# Tuning a helical minibinder against a nitroreductase

The starting design is an 85-residue minibinder that lays its first helix across a nitroreductase from Ktedonobacterales.

Target sequence: MFANRIRYFNKYVFNRVMLKFAGSSRSQFAVVRHVGRRSGKAYETPIIVLAQGDAFVIALTYGPKVDWYRNLVTAEHGTLLWQKKTYEIGKPESLDQAVALPLFPAFERFILQRSGVQDFVRVKSSIALPTSA

Starting binder: DNYDNLTPDELGDQIEEVKNEIEMFMNQKFMLSMAITATQESLKRSKKNLKAKKELLRELKVAFSIAAGLQTEAEEILARLEAQQ

A model of the two together, with the target as the first chain:
Amino acid sequence: MFANRIRYFNKYVFNRVMLKFAGSSRSQFAVVRHVGRRSGKAYETPIIVLAQGDAFVIALTYGPKVDWYRNLVTAEHGTLLWQKKTYEIGKPESLDQAVALPLFPAFERFILQRSGVQDFVRVKSSIALPTSA
Amino acid sequence: DNYDNLTPDELGDQIEEVKNEIEMFMNQKFMLSMAITATQESLKRSKKNLKAKKELLRELKVAFSIAAGLQTEAEEILARLEAQQ
């Protein structure tokens, strides 16, 4: 029954209020699909990204030791849902905070910096990203 | 459903799943916190703008009232002057 409560919360509460806040598009919010290293089961985790050229810059808001990131590192690929489109992503490459943080819009940059987020990675997309940056 | 008699493998799989659920909620909370902060700042700006508009409206109404009174006084003066012709 807990899984049903999570699905209800995600669909009718979380997704709904985030849509009201961010509108229908251009959000820095994405969902990463990754595979459990033990079970092989697929999981989805909401994440903060910035689309730039042929890549996504991903903020590791709780550092690199979290399972969703370790799953991506192990698999060297994953799937990213961003702006209602699905992208195949490759091996994460570490990106220095001094390079990554300034790329984010001012508000997101302020929050990430105030929250002490130090770890960022870059993943290339196998499909060209929208050019309307 | 029944978590009391899991085999070692079932326990490991369940632990992995719950850890992933926890991480999902952690990230959702971070995003919601960002959205709350942004919305609070937007609300503060809207309240400040509303206060300024209310003050301007009050000032405009006062000015209109004064102008209307001065117009009436001027009309009365004109009538008196025209009656002397």

The helix's acidic early turns meet target Arg38, Ser39 and Tyr43, while its later, greasier turns rest against target Phe21, Ile48 and Ile111. All structures and binding outcomes here are computed predictions, with no assay behind them. Residues belong to the binder unless marked as the target's.

## 1. Glu10→Gln

Glu10 has no lasting contact with the target. Is Glu10→Gln expected to increase affinity?

No; essentially no change is expected, and the starting design remains the current lead. Gln10 finds no partner either, so this charge probably matters little.

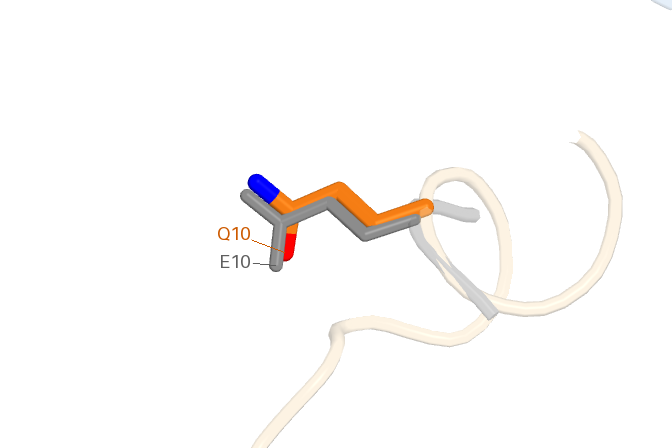
Glu10→Gln, with the old side chain gray and the new orange; target residues, blue elsewhere, are too distant to appear. Dashes in these pictures mark polar contacts in a single prediction; the description keeps to bonds found in a majority of the models.

## 2. Phe25→Gln

Phe25 rests against target Ile6 and Phe9. Is Phe25→Gln a gain or a loss for binding?

It is a predicted gain and becomes the current lead. Gln25 makes no steady contact, and several contacts elsewhere lapse, but Lys19 gains a salt bridge to target Asp67. These shifts do not clearly explain the improvement.

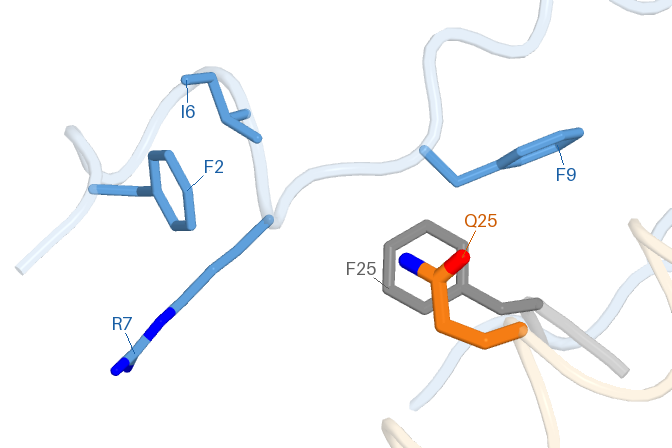
Phe25→Gln beside target Phe2, Ile6, Arg7 and Phe9.

## 3. Asn20→Arg and Phe30→Gly

Asn20 touches target Tyr43, and Phe30 nestles among target Ile48, Thr61, Tyr62, Ile111, Leu112 and Ser115. Is this variant an upgrade or a downgrade?

A severe downgrade is predicted, and the binder cannot be placed reliably. Glycine probably empties a hydrophobic pocket and loosens the helix, though the bulky arginine may share the blame.

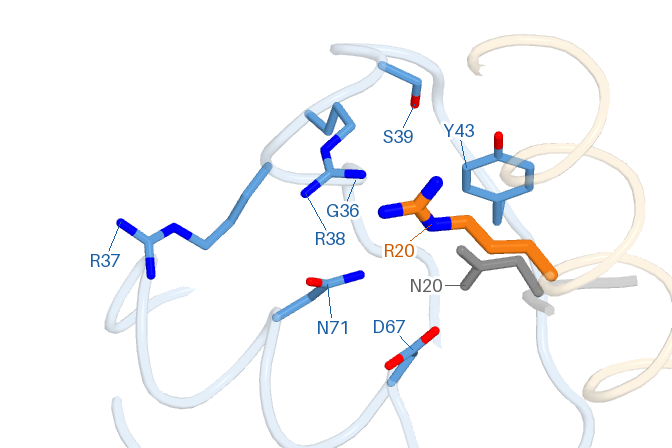
Asn20→Arg near target Arg38, Tyr43, Asp67 and Asn71.

## 4. Glu23→Arg and Met26→Ile

Glu23 hydrogen-bonds to the backbone of target Asp67 and Trp68. Met26 leans on target Tyr62 and bonds to it through its own backbone. Are these changes predicted to strengthen or weaken binding?

They are predicted to weaken it greatly, leaving no trustworthy bound arrangement. Arginine cannot accept hydrogen bonds as glutamate does, and branched isoleucine may fit poorly, so either could be responsible.

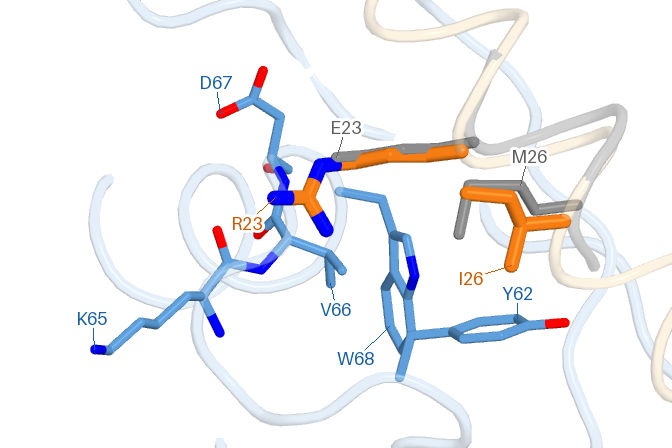
Glu23→Arg and Met26→Ile, laid onto the earlier design's pose, near target Tyr62, Asp67 and Trp68.

## 5. Glu23→Arg

Glu23's backbone-binding position also puts it beside target Val66 and the like charge of target Asp67. Is arginine alone a good idea or a bad one?

A bad one: predicted binding drops sharply, again without a dependable placement. This change suffices without Met26→Ile. Accepting hydrogen bonds from the target's backbone apparently matters more than complementing the nearby charge.

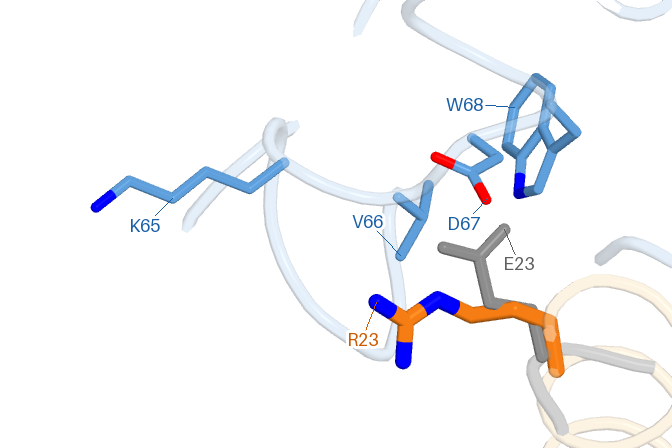
Glu23→Arg beside target Lys65, Val66, Asp67 and Trp68.

## 6. Glu23→Asp and Leu50→Glu

Glu23 holds that same target backbone, while Leu50, on the second helix, has no regular target partner. Is this pair expected to increase affinity?

Yes, a large increase is expected, and both changes join the current lead. Asp23 keeps the backbone bonds, Met24 and Gln25 reach target Asn10, and Lys19's salt bridge becomes a simple contact. The shorter acid may seat better, or Glu50 may favor the binder's fold; this variant cannot separate them.

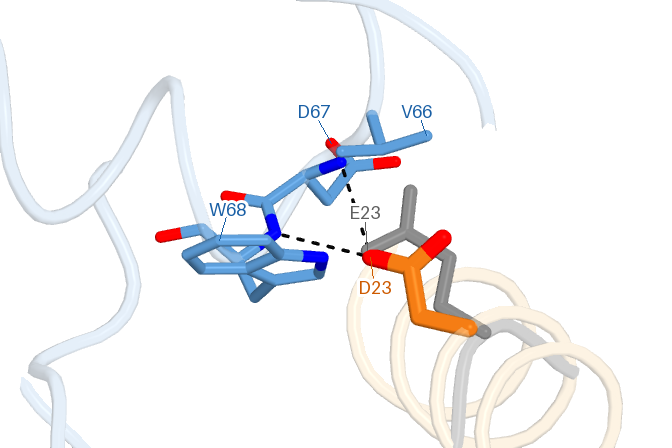
Glu23→Asp beside target Val66, Asp67 and Trp68.

## 7. Met34→Val and Glu59→Arg

Met34 touches target Phe29, Glu108 and Ile111. Glu59 hydrogen-bonds to target Tyr12 and forms a salt bridge with target Arg16. Would you call this variant a gain or a loss?

Seemingly neither; the prediction is a wash, and the current lead stands. Val34 retains only target Phe29, Arg59 disengages, and Asn20 gains a hydrogen bond to target Asn71. The lost contacts appear dispensable or compensated.

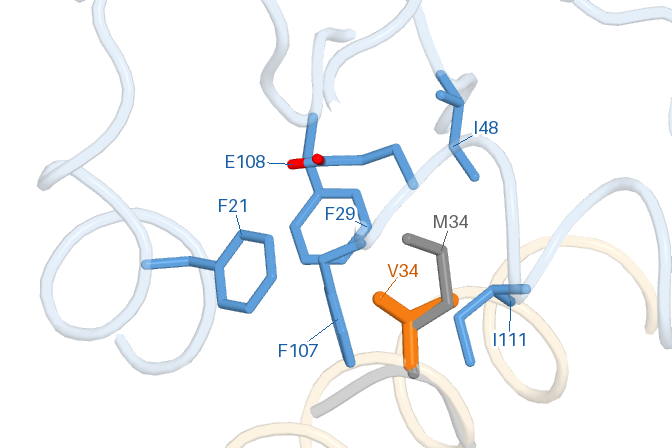
Met34→Val among target Phe29, Phe107, Glu108 and Ile111.

## 8. Gly12→Ala and Asn27→Ser

Gly12 grazes target Arg38. Asn27 touches target Thr45 and hydrogen-bonds to the backbone of target Pro46. For binding, is this an upgrade or a downgrade?

It is a sideways move in the model and is not kept. Ala12 has no steady partner, while Ser27 preserves the backbone bond, so a smaller side chain seems adequate.

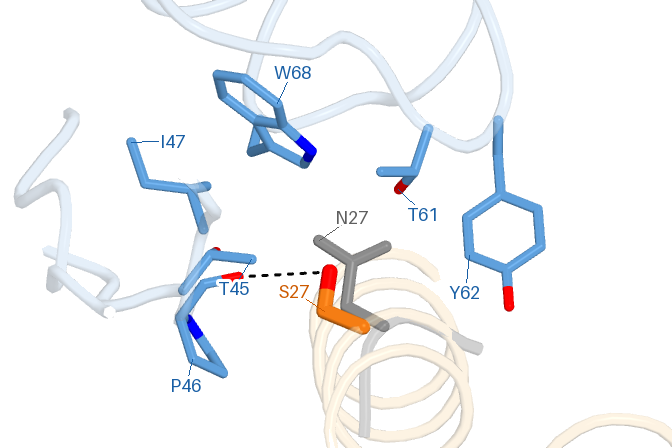
Asn27→Ser near target Thr45, Pro46, Tyr62 and Trp68.

## 9. Gln14→Ala and Lys19→Arg

Gln14 brushes target Met1, and Lys19 lies against target Asp67. Is this variant predicted to strengthen or weaken binding?

Neither; predicted binding stays about the same, and the pair is dropped. Ala14 sits free of the target. Arg19 forms a salt bridge with target Asp67 but approaches target Arg70, whose repulsion may cancel the benefit.

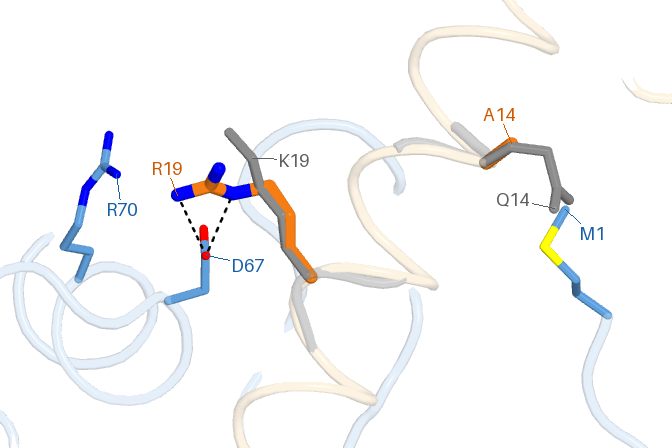
Lys19→Arg and Gln14→Ala with target Met1, Asp67 and Arg70.

## 10. Gln25→Phe and Met31→Ile

Gln25 hydrogen-bonds to target Asn10, and Met31 touches target Phe29 and Pro46. Good idea or bad idea for binding?

A good idea: computed affinity rises, and this becomes the current lead. Phe25 regains target Ile6, Ile31 adds target Met18 and Ile48, and Gln28 and Leu32 settle against target Phe14. Since removing Phe25 helps in an earlier background, fuller packing by Ile31 is a plausible explanation, but it is not tested alone.

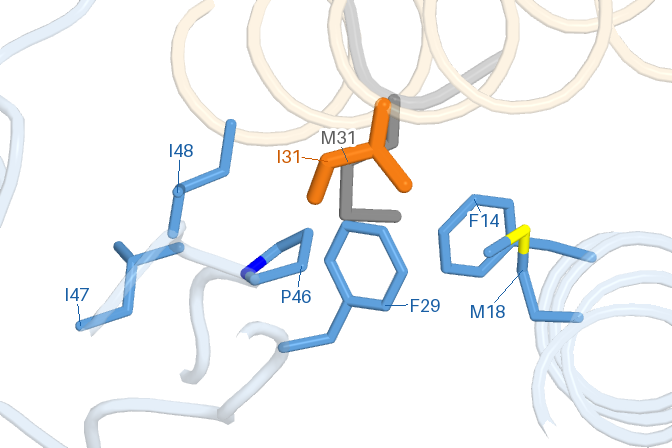
Met31→Ile among target Met18, Phe29, Pro46 and Ile48.

## 11. Leu32→Ile

Leu32 rests on target Phe14. Is isoleucine expected to increase affinity?

No; about the same affinity is expected, so leucine stays. Ile32 meets the same ring, which apparently accepts either hydrophobic shape.

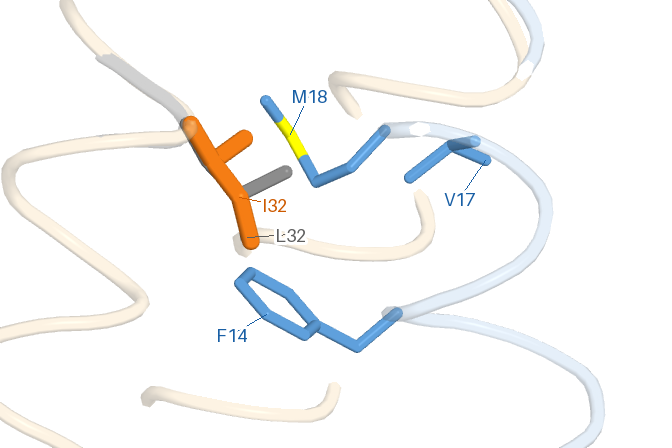
Leu32→Ile beside target Phe14, Val17 and Met18.

## 12. Met24→Leu

Met24 only skims the target around its Ile6, Asn10 and Pro46. Is leucine a gain or a loss?

The computed result is a wash, and methionine remains. Leu24 sits against target Pro46 and Phe25 reaches target Phe2, but these contacts seem to add little.

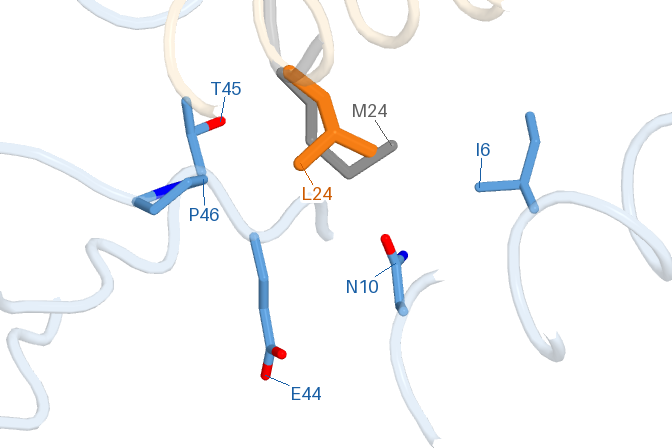
Met24→Leu near target Ile6, Asn10 and Pro46.

## 13. Asp23→Glu

Asp23 bonds to the backbone of target Asp67 and Trp68. Is restoring glutamate an upgrade or a downgrade?

Neither; a sideways move is predicted, and aspartate stays. Glu23 makes the same bonds and also touches target Val66. Either acid serves here, suggesting that the large gain in variant 6 owes something to Glu50 or depends on the surrounding sequence.

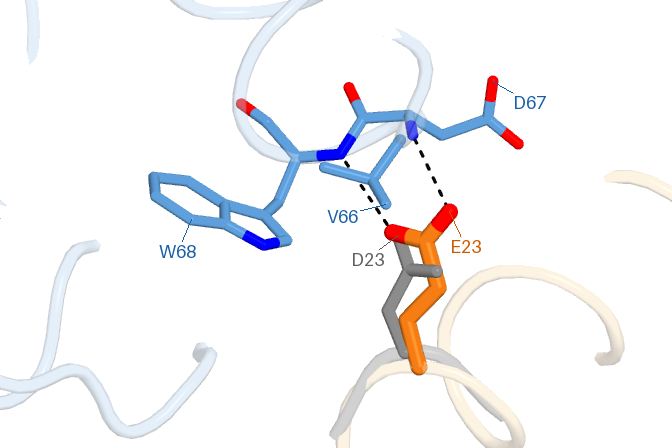
Asp23→Glu beside target Val66, Asp67 and Trp68.

## 14. Glu16→Asn

Glu16 hydrogen-bonds to the target's backbone from Arg37 to Ser39, and to the side chains of target Ser39 and Tyr43. Is asparagine predicted to strengthen or weaken binding?

Neither; predicted binding hardly moves, and Glu16 is retained. Asn16 loses the network and merely touches target Arg38. The contacts do not explain why this costs so little.

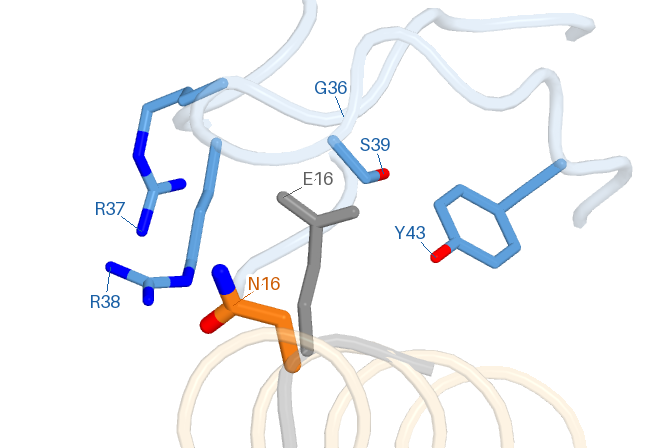
Glu16→Asn near target Arg37, Arg38, Ser39 and Tyr43.

## 15. Asn27→Ile

Asn27 lies against target Thr45 and Pro46, bonding to the latter's backbone. Is isoleucine a good idea or a bad one?

Neither, really: modelled binding holds steady, and asparagine stays. Ile27 contacts target Pro46, Tyr62 and Trp68, so hydrophobic packing may make up for the hydrogen bond.

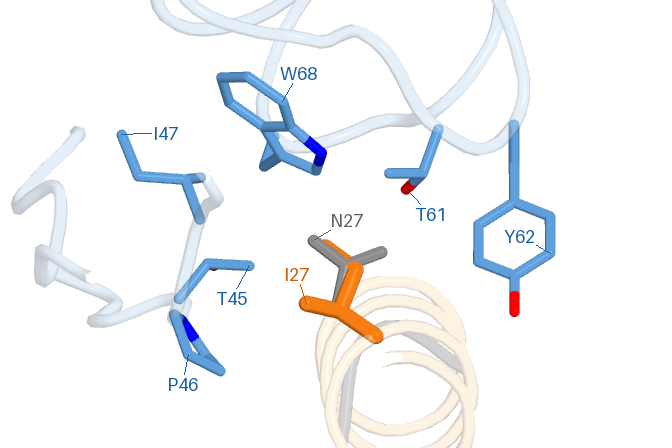
Asn27→Ile among target Pro46, Tyr62 and Trp68.

## 16. Gln28→Glu and Thr39→Leu

Gln28 hydrogen-bonds to target Asn10 and touches target Phe14 and Pro46. Thr39 scarcely reaches target Phe21. Is this pair expected to increase affinity?

No; no real change is expected, and neither is kept. Glu28 loses the bond but keeps its packing, and Leu39 makes no lasting contact. That bond appears optional.

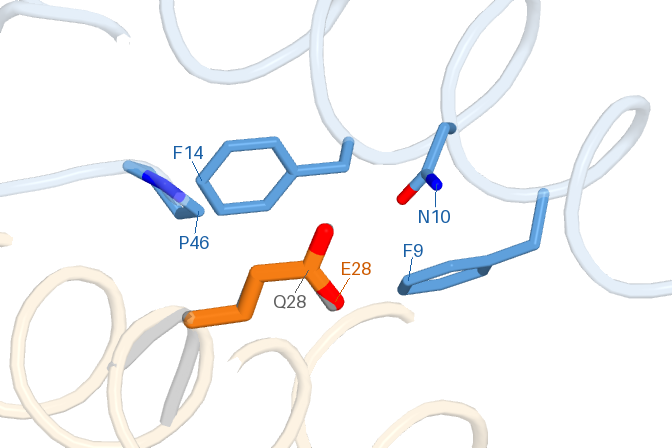
Gln28→Glu near target Asn10, Phe14 and Pro46.

## 17. Leu70→Ile

Leu70, on the second helix, lies against target Phe2 and Phe9. Is isoleucine a gain or a loss?

Seemingly neither, as predicted binding is level, and leucine remains. Ile70 touches the same rings, probably offering a similar hydrophobic surface.

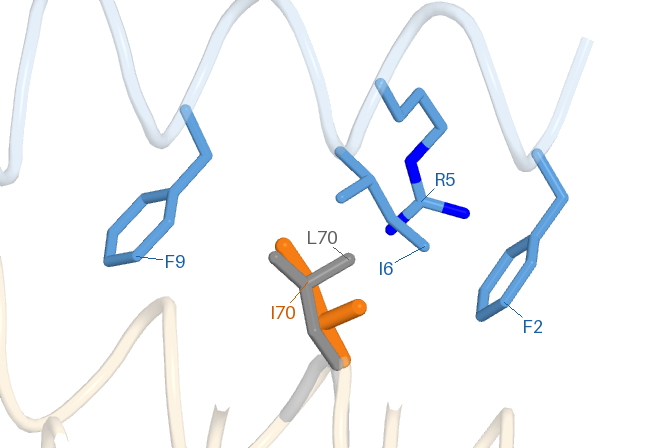
Leu70→Ile beside target Phe2, Arg5, Ile6 and Phe9.

## The resulting design

The best design is variant 10, carrying Glu23→Asp, Met31→Ile and Leu50→Glu, with Phe25 restored. It is predicted to bind far better than the start, through a confidently modelled interface.

Final binder: DNYDNLTPDELGDQIEEVKNEIDMFMNQKFILSMAITATQESLKRSKKNEKAKKELLRELKVAFSIAAGLQTEAEEILARLEAQQ

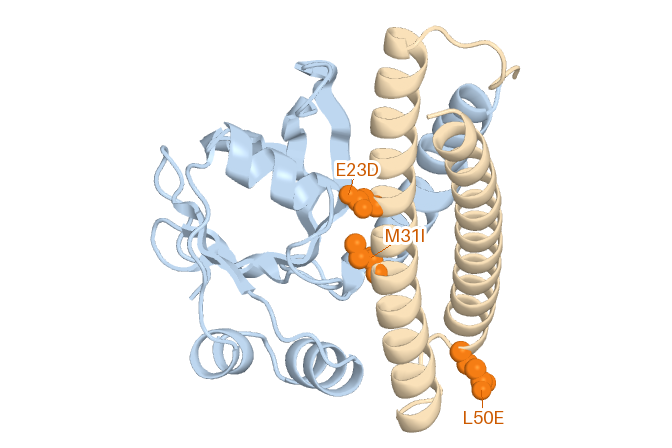
The final complex, target pale blue and binder pale orange, with side chains that differ from the start as orange spheres.

## What this target wants

The predictions favor an acid, aspartate or glutamate, at binder position 23 to accept hydrogen bonds from the backbone of target Asp67 and Trp68. They also favor a hydrophobic face, with Phe30 between target Ile48, Tyr62 and Ile111, and Ile31 against target Met18 and Phe29. Ile31 and the noncontacting Glu50 each arrive in an improved pair, so their individual worth is uncertain.

Leucine and isoleucine serve equally at positions 32 and 70, against the target's aromatic rings. Position 27 accepts polar or hydrophobic side chains, and the polar contacts of Glu16, Gln28 and Glu59 appear replaceable. The predictions argue most strongly against arginine at position 23, and against stripping Phe30 to glycine while placing arginine at position 20.